# Mutating a minibinder against a ribosomal subunit interface protein

The target is a ribosomal subunit interface protein from Burkholderiaceae.

Target sequence: MKPPYELVFQGMPRSDALEAAAARHVSRLDRFRQDISHCRINVVLDEKHDHQGKPFNIRIEVTIPGHQLVSSKERDEDAYVALRNAFSNVTRMLEDTGRKQRGRGKRHDERSAAPATRSDAHE

Starting binder sequence: SRADALIRFYRSDLRYLRDLVREYEEAGDRDGAEEAKFLLRREIRLFIAHLRQVRAERRRSGQ

Predicted complex (target, then binder):
Amino acid sequence: MKPPYELVFQGMPRSDALEAAAARHVSRLDRFRQDISHCRINVVLDEKHDHQGKPFNIRIEVTIPGHQLVSSKERDEDAYVALRNAFSNVTRMLEDTGRKQRGRGKRHDERSAAPATRSDAHE
Amino acid sequence: SRADALIRFYRSDLRYLRDLVREYEEAGDRDGAEEAKFLLRREIRLFIAHLRQVRAERRRSGQ
Repeated sequence: MKPPYELVFQGMPRSDALEAAAARHVSRLDRFRQDISHCRINVVLDEKHDHQGKPFNIRIEVTIPGHQLVSSKERDEDAYVALRNAFSNVTRMLEDTGRKQRGRGKRHDERSAAPATRSDAHE
Repeated sequence: SRADALIRFYRSDLRYLRDLVREYEEAGDRDGAEEAKFLLRREIRLFIAHLRQVRAERRRSGQ
């Protein structure tokens, strides 16, 4: 079953081409987690507030049991690059939560380092 | 400008779809290739419509 997703465009018209690319990325998330209940993708064009020539922003919210994961900072001059990078971030976050769920109860005695991912409350 | 950013975006759309057609053809996926070709033809029409809109707006502004 493909993860359900919602795609919203802001500041620009809807693109079937970009939606096809997004849908392909969403379908690949199943390979990392099979319990995704929702994926919301916002594609934003905001050229007025971008002095670096990167007017396209991609925000992705993924819902899994007990968590909502958010990639919100990916910007690029090419919307397809921003999309790919945003999904790369989400994939990494999904991998991290899967590791934590399998290893729960071990955090204080198995770890020598303190850093945690953004979605990780118990590194 | 927004109009110029959208022109670049449409060019990226067309590039993505052409690459997608090629990917499906190299994989032997005839149905995927035909779907991608349909999207490509539609995207070309949307791009042309956008270019016409930009031209019309610039004529109204005296540009």

Every structure and outcome here reflects how a prediction model sees the interface, and none is a laboratory measurement.

## Round 1: D13→E + R15→K

D13→E + R15→K, both in binder helix 1, ranks far below the starting design, which remains the reference. E13 keeps the hydrogen bonds to target S15 and Y80 but stops touching target A17. K15 does not reproduce the arginine's salt bridge to target D78, and binder L20 and E23 lose target R24. Preserving charge is evidently not enough, though the two effects cannot be separated.

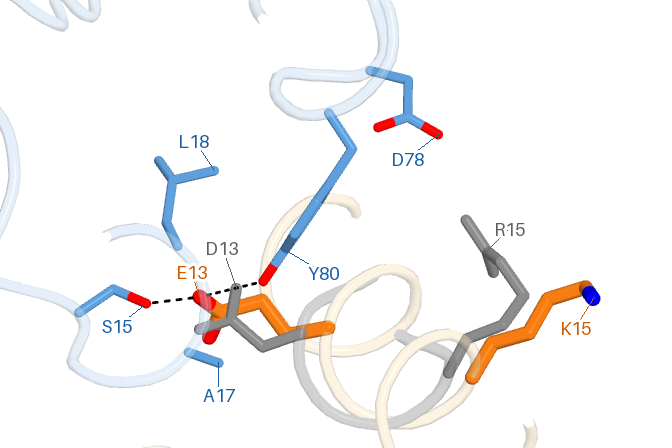
D13→E + R15→K, with old side chains in gray, new ones in orange, and target S15, A17, L18, D78 and Y80 in blue. Only one of the repeated predictions is pictured each time, with dashes for its possible hydrogen bonds; the description keeps to bonds found in a majority of the models.

## Round 2: R2→D + L20→F

R2→D + L20→F, toward opposite ends of helix 1, gives a much poorer predicted binder. In the reference, R2 hydrogen-bonds to the target's G11 backbone and, through its own backbone, to target E47, while L20 rests against target R24. The variant cannot be placed reliably, so repulsion from E47 and crowding at R24 are only possibilities.

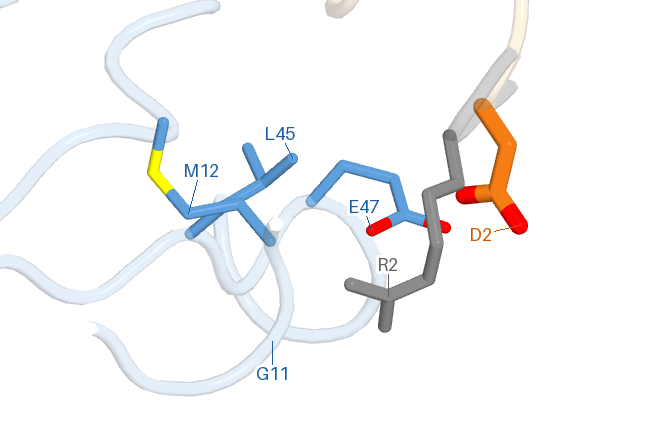
R2→D overlaid on the reference pose, near target G11, M12, L45 and E47.

## Round 3: L6→Y

L6→Y in helix 1 is predicted to weaken binding greatly. The leucine sits in a nonpolar patch formed by target M12, P13 and L45. No dependable arrangement emerges for the tyrosine variant, perhaps because the patch cannot accommodate a larger ring with a polar tip.

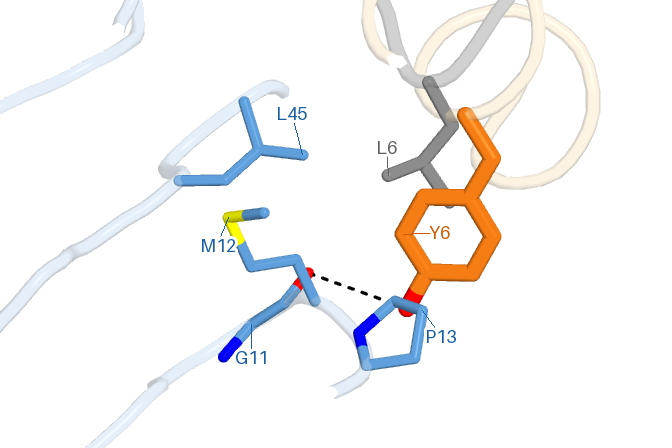
L6→Y beside target G11, M12, P13 and L45.

## Round 4: R42→H

With R42→H in helix 2, the design scores far below the reference. R42 forms a salt bridge with target D16, whereas the variant's placement is uncertain. Histidine is shorter and mostly uncharged at neutral pH, so it probably cannot sustain that pairing.

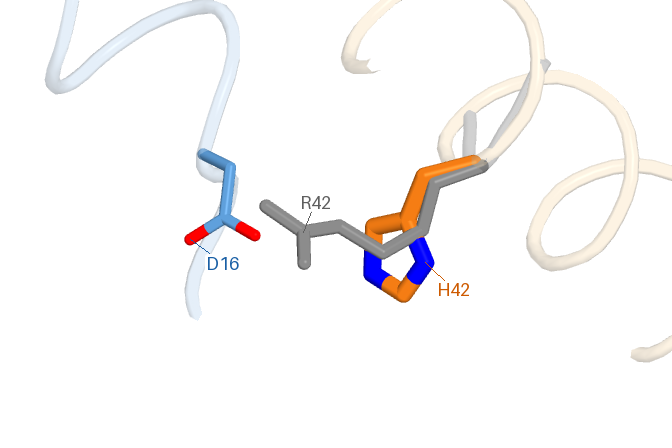
R42→H overlaid on the reference pose, with target D16.

## Round 5: R2→Q + R15→H

The helix 1 pair R2→Q + R15→H is predicted to destabilize the complex sharply. Q2 still hydrogen-bonds to the target's G11 backbone, but the bond to target E47 disappears. H15 gives up the salt bridge to target D78, and binder L20 leaves target R24. As in round 1, losing the charged partner for D78 may contribute, although neither round isolates it.

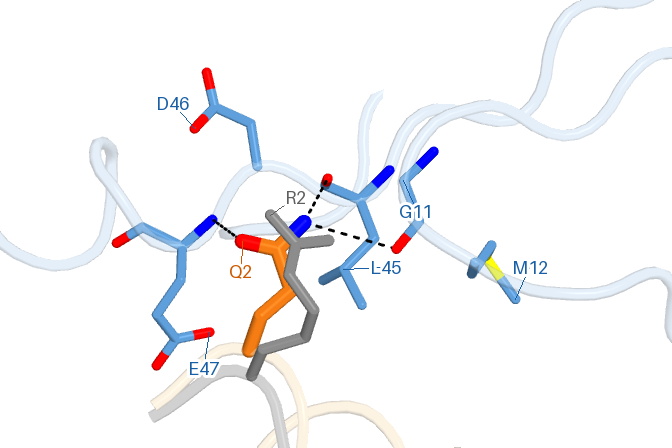
R2→Q among target G11, M12, L45, D46 and E47.

## Round 6: D13→A

D13→A in helix 1 ranks higher and becomes the reference. Alanine forfeits hydrogen bonds to target S15 and Y80 and contact with target A17, but still lies against Y80. Binder S12 gains a hydrogen bond to target D78. Plausibly, burying the aspartate's charge costs more than its hydrogen bonds repay.

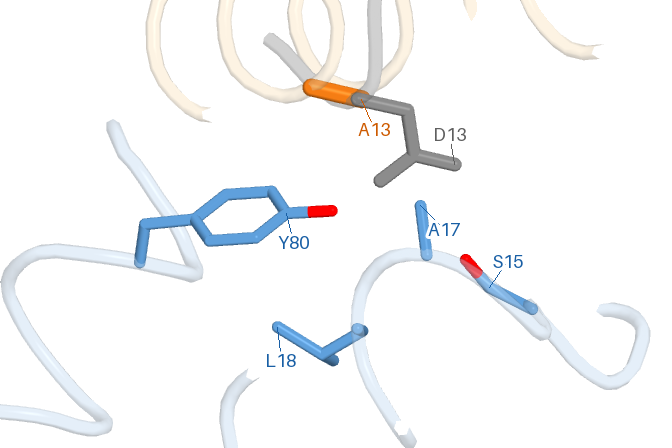
D13→A facing target S15, A17, L18 and Y80.

## Round 7: L6→P + Y16→F

Combining L6→P + Y16→F in helix 1 drops the design far down the ranking. P6 loses the patch of target M12, P13 and L45, and binder R2 loses target G11, consistent with proline distorting the helix. F16 stays against target A21 and Y80 but lacks the hydroxyl that bonds to target R24. Either change could be costly.

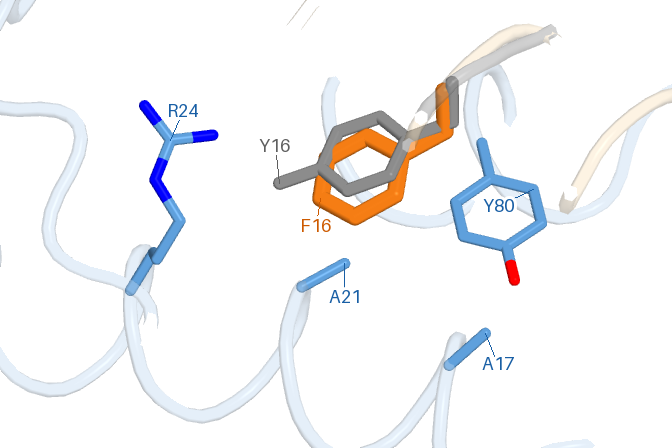
Y16→F near target A17, A21, R24 and Y80, with the old binder overlaid on the new pose.

## Round 8: A13→G

A13→G scores about level with the reference, so alanine stays. Where alanine leans on target Y80, glycine only grazes target A17 and Y80. Binder F9 now reaches Y80 and binder E43 reaches A17, which may compensate for the missing methyl group.

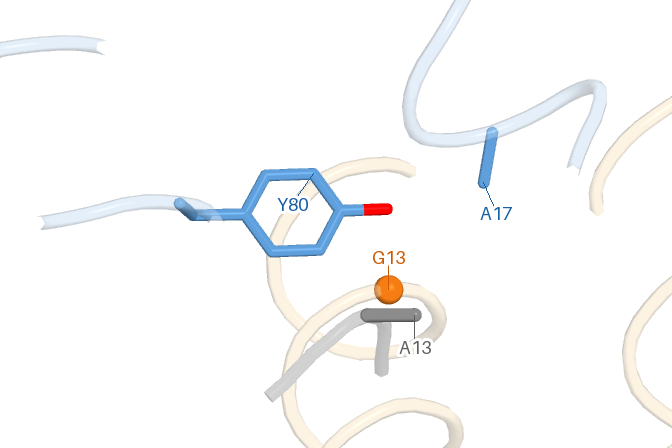
A13→G next to target A17 and Y80.

## Round 9: S12→R + L46→K

S12→R + L46→K, one mutation in each helix, is predicted to strengthen binding, and both are carried forward. R12 keeps contact with target Y80 and replaces serine's hydrogen bond to target D78 with a salt bridge, while binder R15 loses its own. Unlike L46, which has no lasting contact, K46 pairs with target D16 and hydrogen-bonds to the target's R14 backbone.

Binder Y16, L39 and E43 gain contacts along target S15 to A17, while binder A5 and A13 loosen theirs. Both new positive charges meet acidic partners, so either or both may explain the gain.

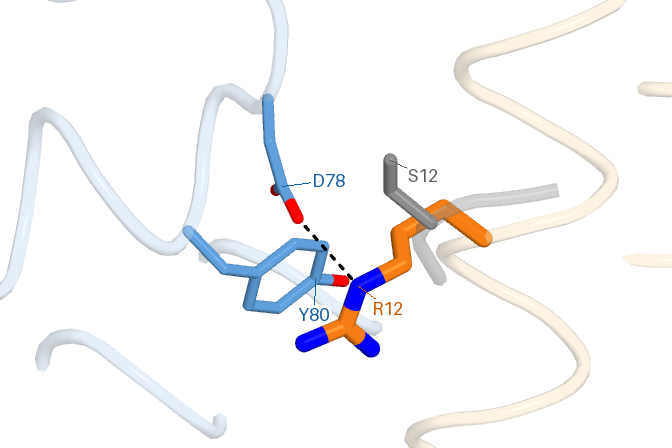
S12→R alongside target D78 and Y80.

## Round 10: F9→L + K46→R

F9→L + K46→R, spanning both helices, makes a poorer predicted binder than the new reference. F9 fills a pocket lined by target M12, S15, L18, F56 and A79, of which leucine reaches only M12 and F56. R46 retains the salt bridge to target D16 but loses the target's R14 backbone, and binder E43 releases target S15. This round alone cannot apportion the loss.

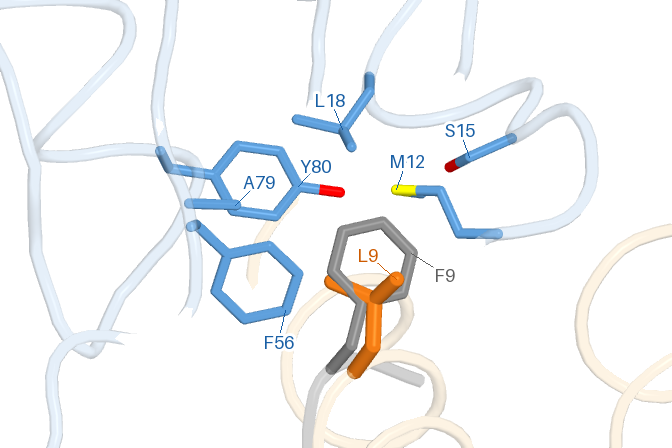
F9→L among target M12, S15, L18, F56, A79 and Y80.

## Round 11: A13→K + Y16→S

A large loss of binding is predicted for A13→K + Y16→S, in the middle of helix 1. The reference's A13 just brushes the target, while Y16 covers target A17, A21 and Y80 and hydrogen-bonds to target R24. The variant has no trustworthy docked position. Lysine may be too large for the space, and serine would remove the aromatic surface.

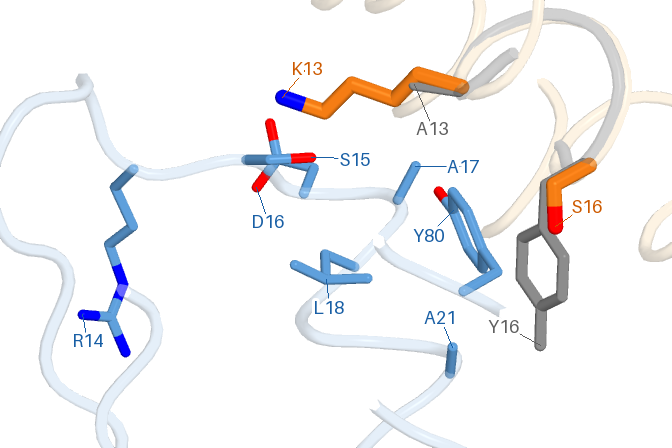
A13→K + Y16→S overlaid on the reference pose, near target S15, A17, L18, A21 and Y80.

## Round 12: F9→L

On its own, F9→L ranks lower than the reference. Leucine again touches target M12 and F56 while missing S15, L18 and A79, and binder L6 slips off target M12. This mutation is therefore enough to cause a decline without K46→R, probably because it underfills the pocket.

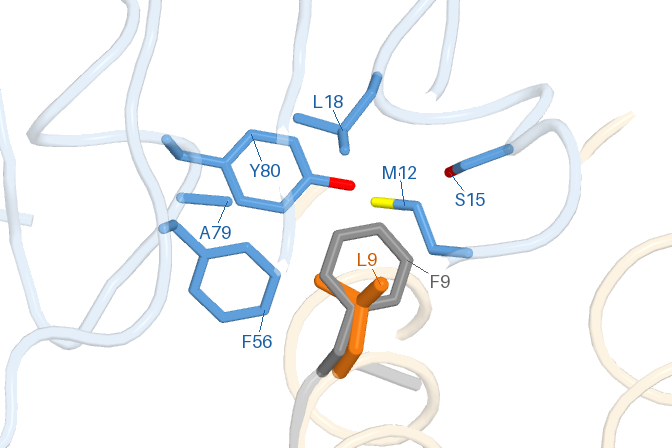
F9→L with target M12, S15, L18, F56, A79 and Y80.

## Round 13: R12→Q + L20→D

R12→Q + L20→D in helix 1 scores far below the reference. Q12 remains against target D78 and Y80 and hydrogen-bonds to the target's E77 backbone, but cannot form a salt bridge. D20 trades leucine's packing against target R24 for a salt bridge, while binder E23 loses its own bridge to R24. The new charge pair thus seems merely to replace an existing one.

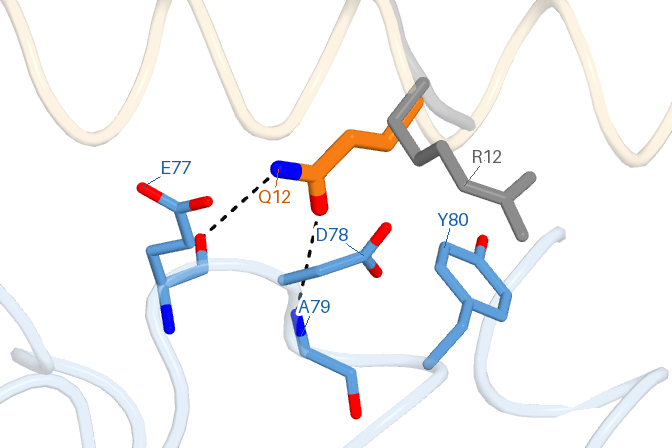
R12→Q beside target E77, D78, A79 and Y80.

## Round 14: R2→I + F9→Y

R2→I + F9→Y in helix 1 is predicted to destabilize the complex. I2 contacts target L45 and E47 but loses the hydrogen bond to the target's G11 backbone. Y9 keeps the pocket contacts and adds hydrogen bonds to target S15 and Y80, while binder S1 and R8 engage target D50. These contacts do not readily explain the decline, though burying a hydroxyl may carry a cost.

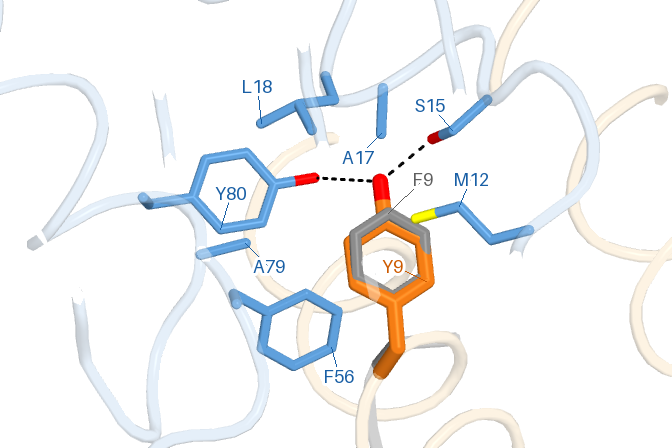
F9→Y surrounded by target M12, S15, L18, F56, A79 and Y80.

## Round 15: R12→A + R42→E

R12→A + R42→E, replacing an arginine in each helix, ranks lower. A12 still touches target Y80 but loses target D78, and E42 no longer pairs with target D16. Losing positive partners for both aspartates is a likely cause, although their shares are unknown.

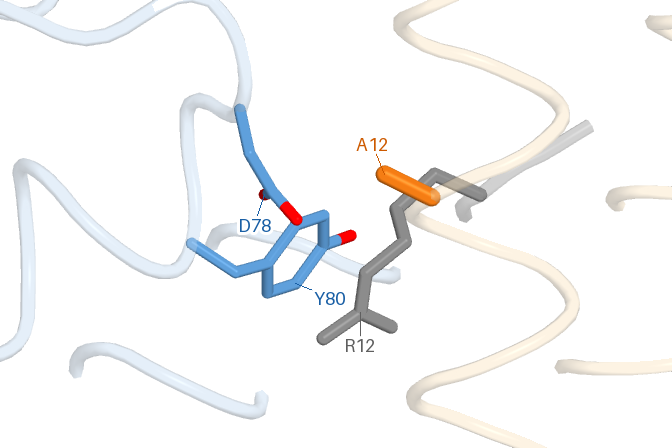
R12→A near target D78 and Y80.

## Round 16: R30→E + F38→M

Predicted binding is essentially unchanged by R30→E + F38→M in helix 2, and neither mutation is kept. Neither position makes lasting contact with the target before or after, which probably explains why even a charge reversal is tolerated.

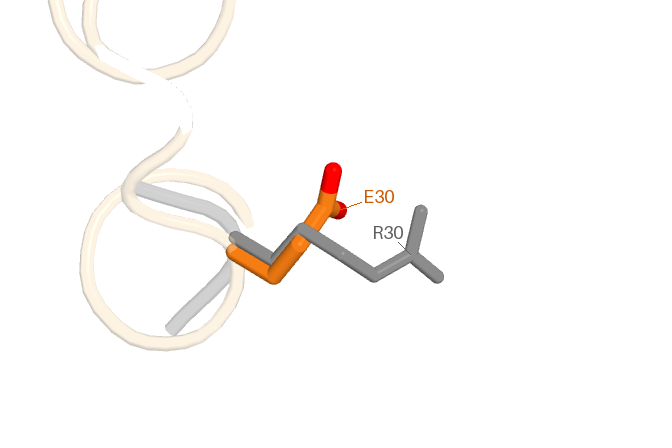
R30→E, with no target residue near enough to be drawn.

## Round 17: A5→T + A13→G

A5→T + A13→G in helix 1 yields a better predicted binder and becomes the reference. A5 only skims target L45 and F56, whereas T5 settles against target E47 and F56 and hydrogen-bonds to E47. G13, like alanine, makes little contact. Binder Y16 shifts from target A17 to A20, and binder E43 gains A17. Glycine's neutral result in round 8 points toward threonine as the useful change, but that test used a different reference.

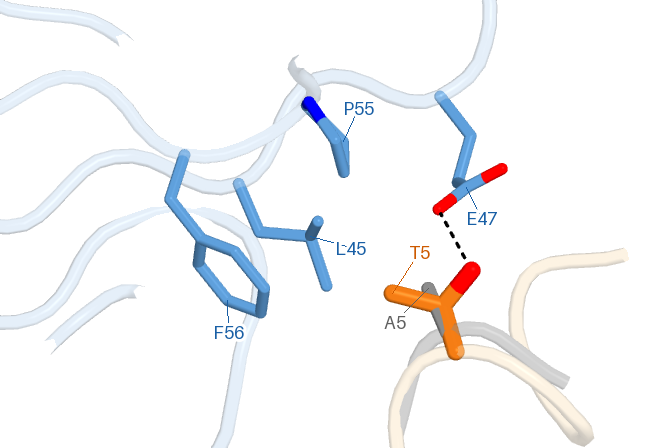
A5→T among target L45, E47, P55 and F56.

## Round 18: E43→K

E43→K in helix 2 is predicted to weaken binding. E43 sits close to the like charge of target D16, yet it fits against target S15, D16 and A17 and hydrogen-bonds to S15 and the D16 backbone. Lysine keeps only the bond to S15, and binder K46 loses the target's R14 backbone. Glutamate's fit appears to outweigh the repulsion.

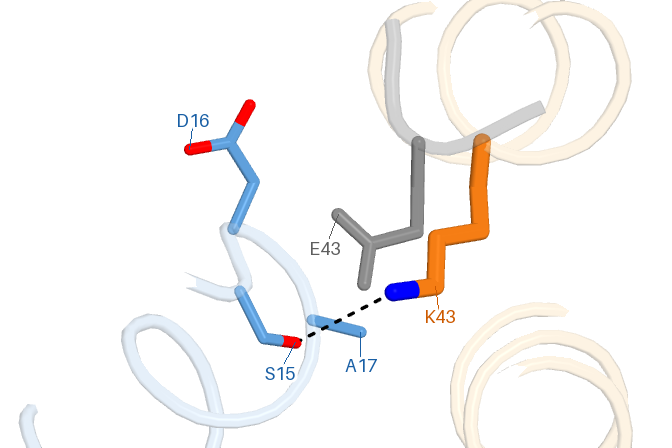
E43→K facing target S15, D16 and A17.

## The final design and what the target wants

The best design is the reference from round 17. It carries A5→T + S12→R + D13→G + L46→K, ranks far above the start and has a confidently predicted interface.

Final binder sequence: SRADTLIRFYRRGLRYLRDLVREYEEAGDRDGAEEAKFLLRREIRKFIAHLRQVRAERRRSGQ

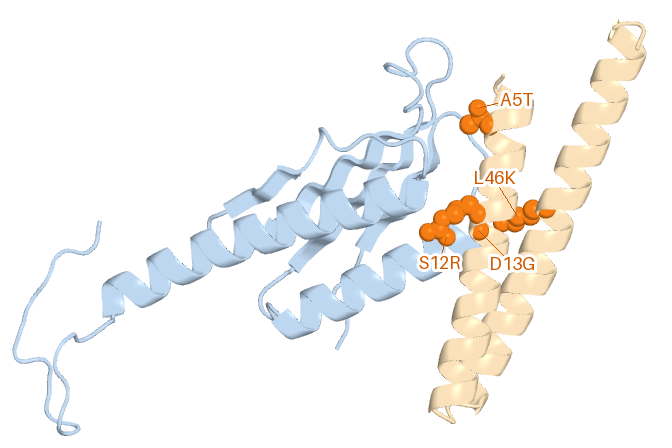
The whole final complex, with the target in pale blue, the binder in pale orange and side chains that differ from the start as orange spheres.

The predictions favor a largely nonpolar face on binder helix 1. Leucine at position 6 suits target M12, P13 and L45, and phenylalanine at 9 fills the pocket around target L18, F56 and A79. Position 13 does best with alanine or glycine. With support only from paired mutations, the predictions also favor arginine at 2 by the target's G11 backbone, threonine at 5 by target E47, tyrosine at 16 against target Y80, and leucine at 20 against target R24, which binder E23 also engages.

Around that face, they favor long, positive side chains for the target's aspartates: binder R12 for D78, and binder R42 and K46 for D16. Position 43 is an exception, where a hydrogen-bonding glutamate outranks lysine.

The clearest choices to avoid are tyrosine at binder position 6, leucine at 9, aspartate at 13, histidine at 42 and lysine at 43. Proline at 6, long charged residues at 13 and any change that leaves target D78 without a positive partner also look unfavorable, though these appear only in combinations.